# A helical minibinder on a Perkinsus FLYWCH-type domain

The surface covered by this binder is made mostly of loops. One long loop presents a tyrosine, a histidine and several aliphatic side chains, with lysines among them and an arginine near its end. Beside it lie an aromatic patch and a smaller loop carrying a glutamine and a leucine. The target is a FLYWCH-type domain-containing protein from Perkinsus, and the sequence may represent just one domain of it.

Target sequence: MSFLSGFVVTLPVFSSEYPTIDLTQLPVEKPYYVPSFSGRPLLAFHGYLYRQDAAYKDKLHWRCINYHKQLHCPSTLITTGSPEDPENLVITNLKKIKYHICGRPNVRARVLYHEVAELAMSVADDEKSSLVKIYNEVLGGEPPEVLQQLPKRDSILEYMRKMRSKGRQARSDAAVTRTTAEAHEDADAL

The starting binder, 64 residues long: NELEERVEKGMSDFVRKKKLSPKEAIEAFREPIEKALREGNFEMADALQQALFRILQRFLGISQ

Computed backbone of the complex, before any changes:
């Protein structure tokens, strides 16, 4: 169970904009995007994580996620591109990168948290399977160093319930919109 | 790995001998880290940053 060298986690967003992350071959030398616990993109570089701080023209400004922690980690980055255009991701201030004084976050924990949410969101409308089953399949075999970087089990299950409800509502809304568009097309044909 | 061990030992010995505070340790190692980053020597920058973090952790009493 701890031998997951071939394990690949696809970031299951509702679009194809995020690249697939191979947890066994995480890039070190190149920046890449990963989801935050809220689903907003973070920037990963050399094992550190950055939250978007600002956007200016064609550039994004990023700040270490540990800036607002006890140590006030000062590191920042500036990049081109966006999560919607990940092939254009380049660090433009590489010679001026500020140092970190914080510990490295667990990128695997962040990816797995997003995966349980995406799986919960994708539960079929008439599916009766338990969210506990999904939780156990994705997180049940993870070692303590990963789990301690995650919310408690009950908090994750509550989040999964919210995401399931969100996904079902979104699919219901989409079905109504499609039906309205089909009715409009029929009327126009007359 | 030999680099990581040498850096951690050297930094820890320096902090202990000079009796540096957390702020003084950050300032003492800021320039070596920034130099490594400017030079693209991320292996050295990583070793320095991890050693500095462990030193700061010790000051905070988080070491278990």

The binder engages the target through its second and third helices. On helix 2, I26, R30, I33, E34 and L37 gather around the target's Y99. Along helix 3, F42 meets the target's aromatic patch at F45 and H46, and D46, Q49 and Q50 make polar contacts. Farther on, the binder's F53 and L60 reach the target's L71.

Nothing here rests on experiment: both the structures and the effects on binding are computed predictions. Each design applies one or two swaps to the current lead, the best binder so far, which at first is the starting sequence.

## L52F

With L52F, predicted binding weakens sharply. The binder's L52, on helix 3, only grazes the target's I101, whereas phenylalanine packs against it. However, the pose shifts and the binder's I26 loses its own contact with I101. The ring seems to gain its place by disturbing an existing fit, and the swap is dropped.

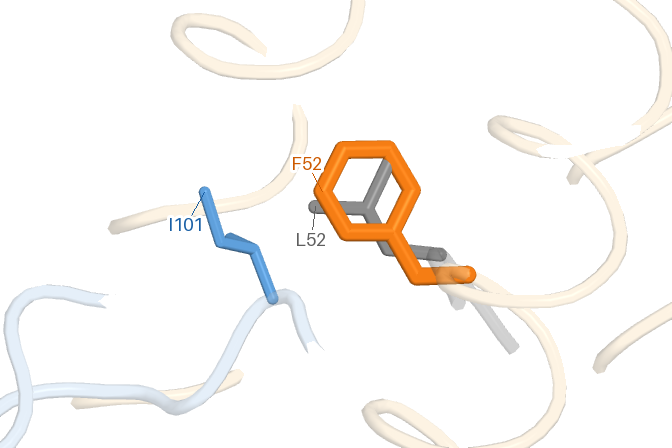
L52F beside the target's I101, with the old side chain in gray, the new one in orange and target residues in blue. The close-ups each come from a single predicted structure, whose polar contacts are dashed; a bond that most other predictions lack is treated as absent in the text.

## F53W

F53W probably makes little difference to binding. Tryptophan covers the same target residues as phenylalanine, L71, C102 and G103, and the binder's Q50 gains a contact with the target's R104. This site apparently has room for a larger ring but offers no reward for it. The lead keeps F53.

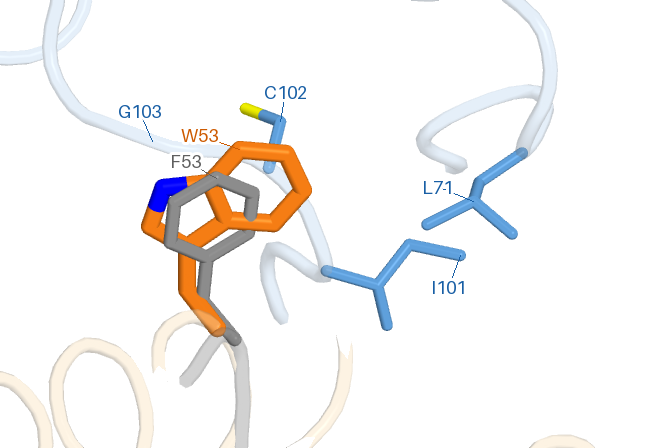
F53W with the target's L71, I101, C102 and G103.

## Q50L and L60I

Computed against the current lead, Q50L with L60I is strongly negative for binding. In the lead, the binder's Q50 hydrogen-bonds to the target's Y48, and L60 rests on the target's Q70 and L71. The variant has no reliable pose, so its contacts cannot be read. Leucine cannot form glutamine's hydrogen bond, and isoleucine branches closer to the backbone than leucine does. Either change could contribute, and neither is kept.

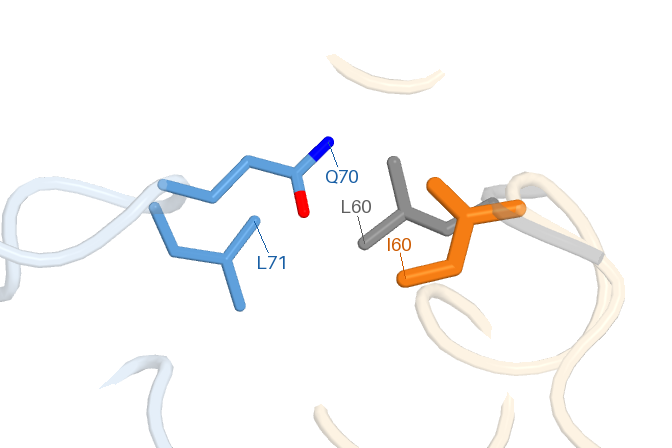
L60I, overlaid on the lead's pose, near the target's Q70 and L71.

## D46W

The predicted effect of D46W on binding is severely detrimental. The binder's D46 forms a salt bridge with the target's R104, and with tryptophan there the complex cannot be modelled with confidence. The loss of that charge pair is a likely cause, as is the bulk of an indole in place of a short acid. D46 stays.

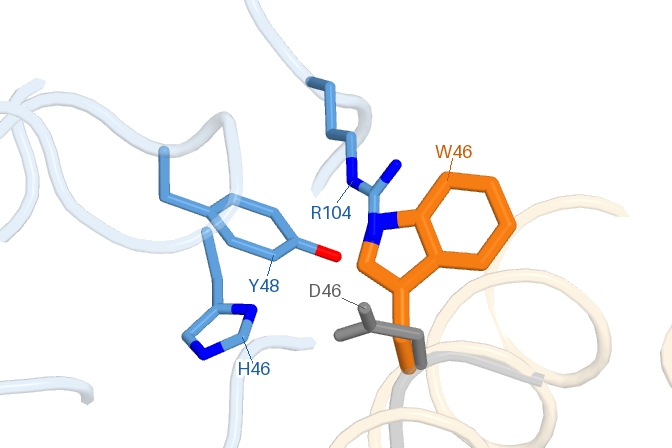
D46W, overlaid on the lead's pose, among the target's H46, Y48 and R104.

## L37Y

With L37Y, the binder is expected to hold the target less firmly. Leucine at this position on helix 2 touches both I97 and Y99 of the target, while tyrosine keeps only I97. A long, flat ring may fit this spot less well than a compact aliphatic group. The lead is unchanged.

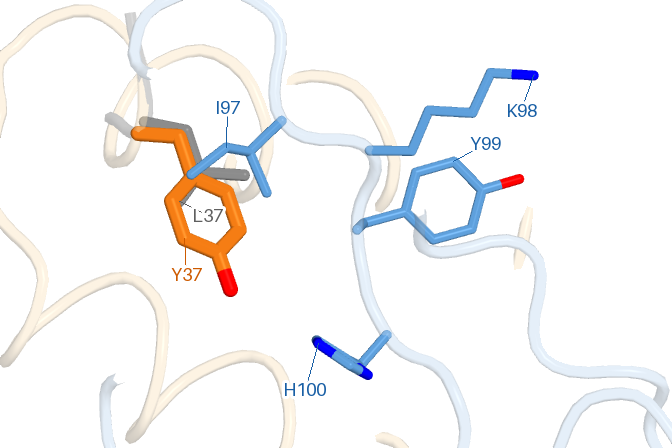
L37Y alongside the target's I97, K98, Y99 and H100.

## F42M and L60V

With F42M and L60V, modelled binding weakens. The binder's F42 contacts the target's F45, H46 and I97, but methionine reaches only H46. At the other end of helix 3, valine loses L60's contact with the target's L71 and only brushes Q70. Both swaps thin the packing, so the loss cannot be assigned to one of them. Both are discarded.

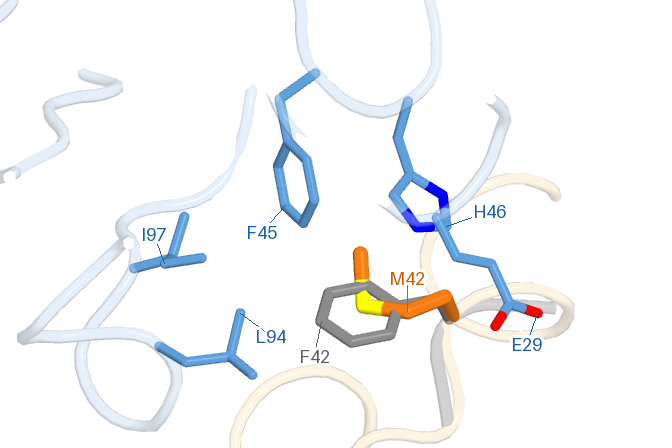
F42M with the target's F45, H46, L94 and I97.

## Q50F

Q50F probably impairs binding severely. Phenylalanine cannot reproduce the hydrogen bond from the binder's Q50 to the target's Y48, and no dependable pose emerges. Here the swap stands alone. Together with the earlier leucine variant, it suggests that a hydrophobic side chain is ill suited to the polar surroundings of the target's Y48 and R104. Q50 is retained.

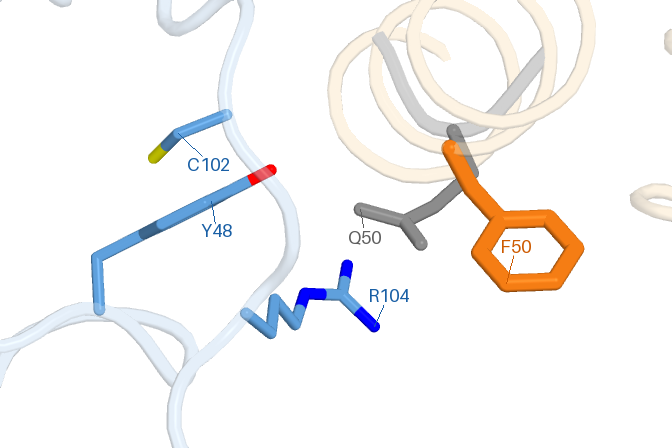
Q50F near the target's Y48, C102 and R104.

## L37F

Computed against the current lead, L37F comes out strongly negative for binding. Leucine's contacts with the target's I97 and Y99 give way to a complex whose arrangement is uncertain. Since tyrosine also does poorly here, the ring is the likely problem, though the contacts do not explain why phenylalanine fares worse. The swap is set aside.

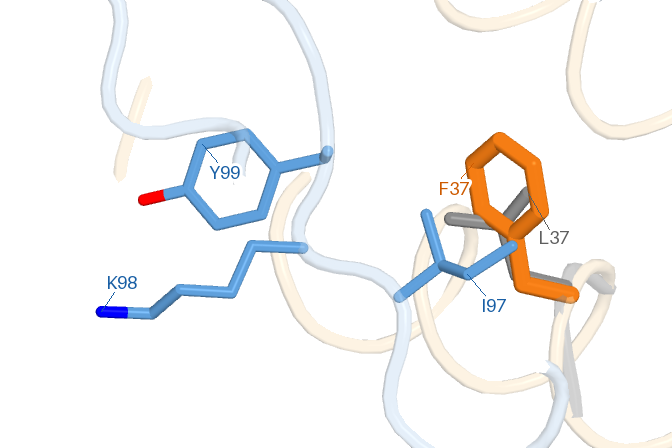
L37F, overlaid on the lead's pose, beside the target's I97, K98 and Y99.

## L37I

The predicted effect of L37I on binding is favorable. Isoleucine keeps the contact with the target's I97 and trades Y99 for K95. The pose shifts, and helix 3 benefits: the binder's D46 gains a hydrogen bond to the target's H46, and both D46 and Q50 now pack against the target's R104.

Isoleucine is about the same size as leucine, so the gain plausibly comes from shape. A compact, differently branched group may let the whole binder settle in a way that the two rings do not. This design becomes the current lead.

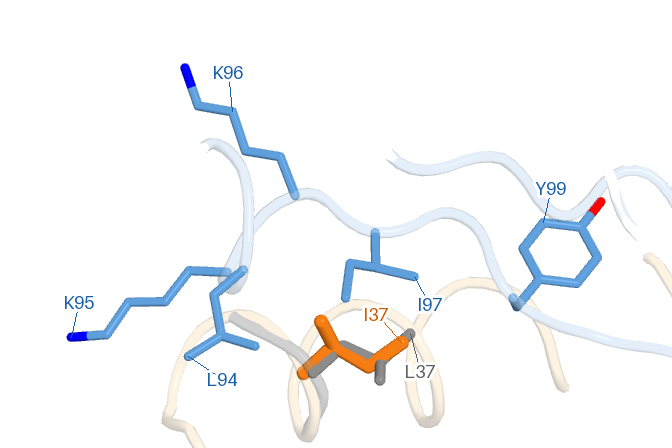
L37I, with the earlier binder overlaid on the variant's pose, near the target's K95, I97 and Y99.

## R30G and F42W

With R30G and F42W, the binder is predicted to hold the target more firmly. In the lead, F42 contacts the target's F45, H46 and L94, and tryptophan keeps all three while adding I97. Glycine gives up nearly all of R30's contact with the target's Y99. The pose shifts again, bringing the binder's I37 and Q49 against Y99. Meanwhile the binder's D46 stops packing on the target's R104, and Q50 loses its hydrogen bond to the target's Y48, so that particular bond appears dispensable.

The broader ring is an appealing explanation, but removing the arginine could also help the binder reseat, and no design separates the two. Both swaps join L37I in the current lead.

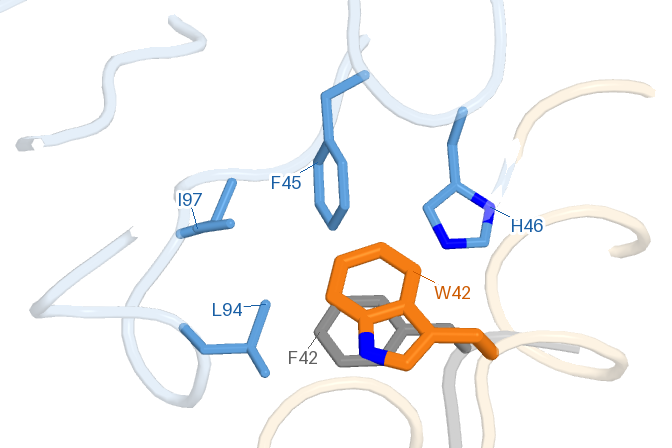
F42W with the target's F45, H46, L94 and I97.

## R38K

With R38K, predicted binding holds steady. Arginine and lysine at this helix 2 position each make only glancing contact with the target's K95. Exchanging one positive side chain for another at the rim changes little, and the lead keeps R38.

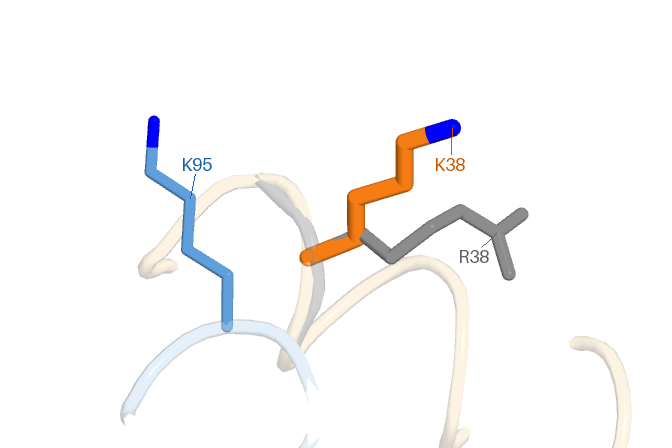
R38K near the target's K95.

## S12L and F14Y

S12L with F14Y probably leaves binding much as it is. Both positions lie on the binder's first helix and have no lasting contact with the target before or after the swaps. A hydrogen bond appears far away, between the binder's S63 and the target's Q70, without evident benefit. Neither swap is carried forward.

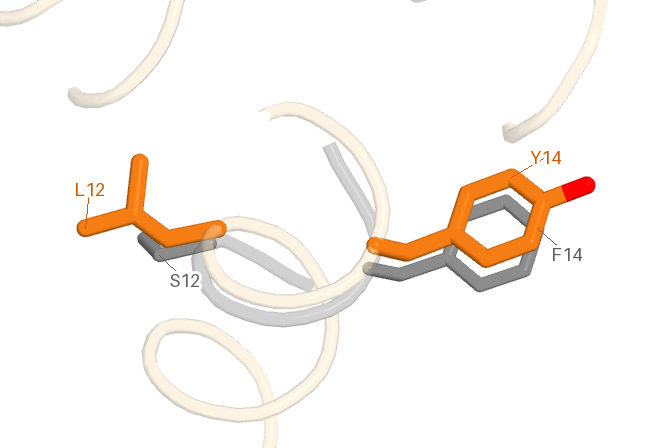
S12L and F14Y, with no target residue close enough to be drawn.

## S12L and F53H

Computed against the current lead, S12L with F53H is about flat for binding. Position 12 again stays clear of the target. Histidine at 53 keeps the packing on the target's C102 and G103, loses L71, and hydrogen-bonds to the backbone of I101 and G103.

Elsewhere, the backbone of the binder's I26 gains a hydrogen bond to the target's Y99, and Q50 gains one to the target's R104. The binder's Q64 stops packing on the target's G103. The new polar contacts may roughly offset the lost packing, and the lead stands.

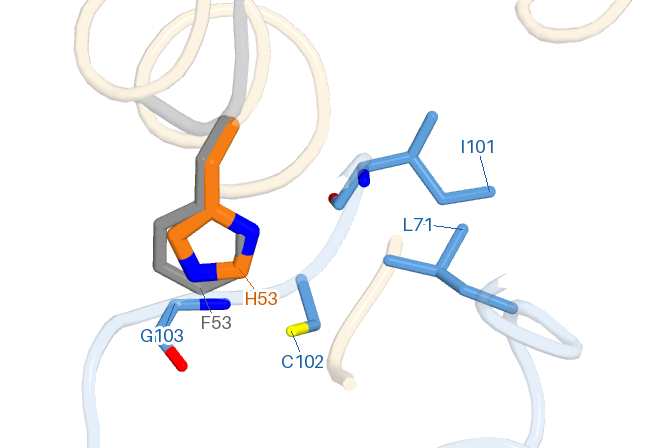
F53H with the target's L71, I101, C102 and G103.

## E34Q and F53L

The modelled effect of E34Q with F53L on binding is detrimental. In the lead, the binder's E34 forms a salt bridge with the target's K98 and lies against Y99. Neutral glutamine loses the salt bridge, although it packs on both residues and hydrogen-bonds to the target backbone at I97 and Y99.

Leucine at 53 keeps the target's C102 and G103 but loses L71, without the hydrogen bonds that histidine supplies. The binder's Q50 also loses its contact with the target's R104. The missing charge, the missing ring or both may be responsible, and the pair is not adopted.

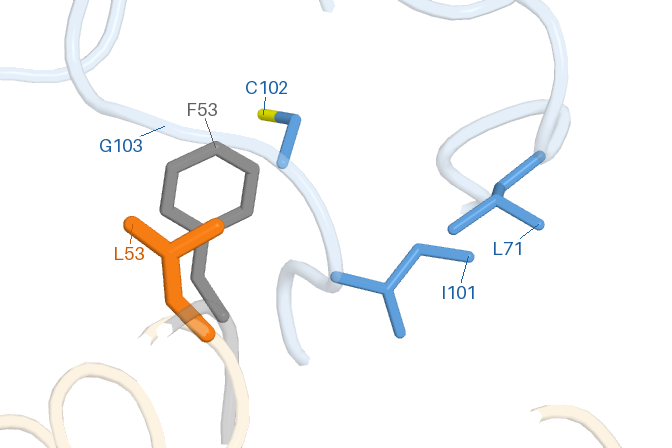
F53L with the target's L71, I101, C102 and G103.

## Q49L

With Q49L, the binder is expected to hold the target far less firmly. The binder's Q49 packs against the target's Y99 and H100 and hydrogen-bonds to the backbone of H100. The leucine variant yields no trustworthy pose. Leucine is close to glutamine in size but has no amide, so it would probably leave a polar backbone group covered and without a partner. Q49 stays.

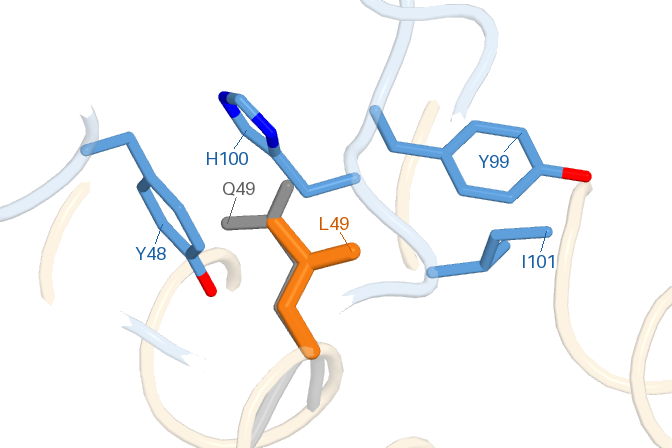
Q49L, overlaid on the lead's pose, near the target's Y48, Y99, H100 and I101.

## Q49F and Q64V

With Q49F and Q64V, predicted binding weakens greatly. Each swap removes an amide that hydrogen-bonds to the target backbone: Q49 at H100, and the binder's C-terminal Q64 at G103, against which it also packs. Again the binder cannot be placed with confidence. The result for Q49L suggests that losing Q49 could be enough, leaving the role of Q64V unknown. Neither swap is kept.

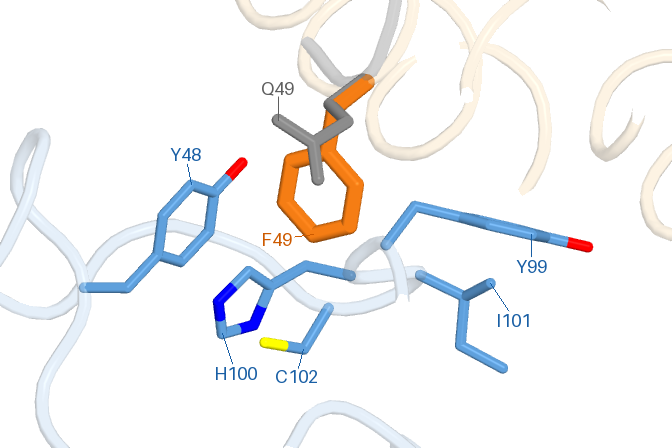
Q49F, overlaid on the lead's pose, near the target's Y99, H100, I101 and C102.

## L60F

L60F probably has little effect on binding. In the current lead, the binder's L60 only skims the target's Q70 and L71, and phenylalanine makes no consistent contact at all. In this pose the position seems too peripheral to matter much, and L60 remains.

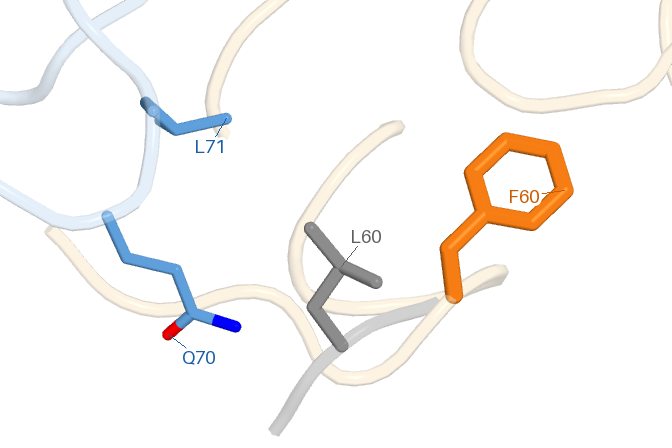
L60F near the target's Q70 and L71.

## The resulting binder

The best design overall carries R30G, L37I and F42W. Its predicted binding is far better than that of the starting binder, and its interface is modelled with confidence.

Final sequence: NELEERVEKGMSDFVRKKKLSPKEAIEAFGEPIEKAIREGNWEMADALQQALFRILQRFLGISQ

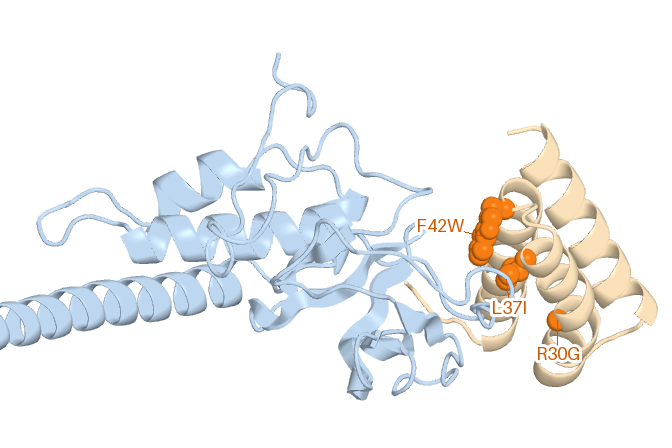
The whole final complex, with the target in pale blue, the binder in pale orange and the side chains that differ from the start as orange spheres.

## What this target wants

The predictions favor a polar center on helix 3 with fitted packing on either side. At the center, binder position 49 calls for glutamine, which bonds to the backbone of the target's H100. Position 46 suits aspartate, paired with the target's R104 and H46, and position 50 suits glutamine, lying against R104. Every design with a hydrophobic replacement at one of these positions is predicted to bind far more weakly.

On one side, the predictions favor a large aromatic at binder position 42, spanning the target's F45, H46, L94 and I97, although tryptophan's gain is seen only together with R30G. Position 37 prefers compact isoleucine, which joins the binder's I33 and E34 around the target's Y99. Glutamate at 34 also complements the target's K98 and is worth keeping, though it is never swapped alone.

On the other side, binder position 53 accepts phenylalanine, tryptophan or histidine over the target's C102 and G103, while the binder's L56 and I62 cover the target's L71. The swaps tried on helix 1 and at positions 38 and 60 offer no predicted gain. The changes to avoid are aromatic rings at 37, phenylalanine at 52, and any trade of the central polar side chains for hydrophobic ones.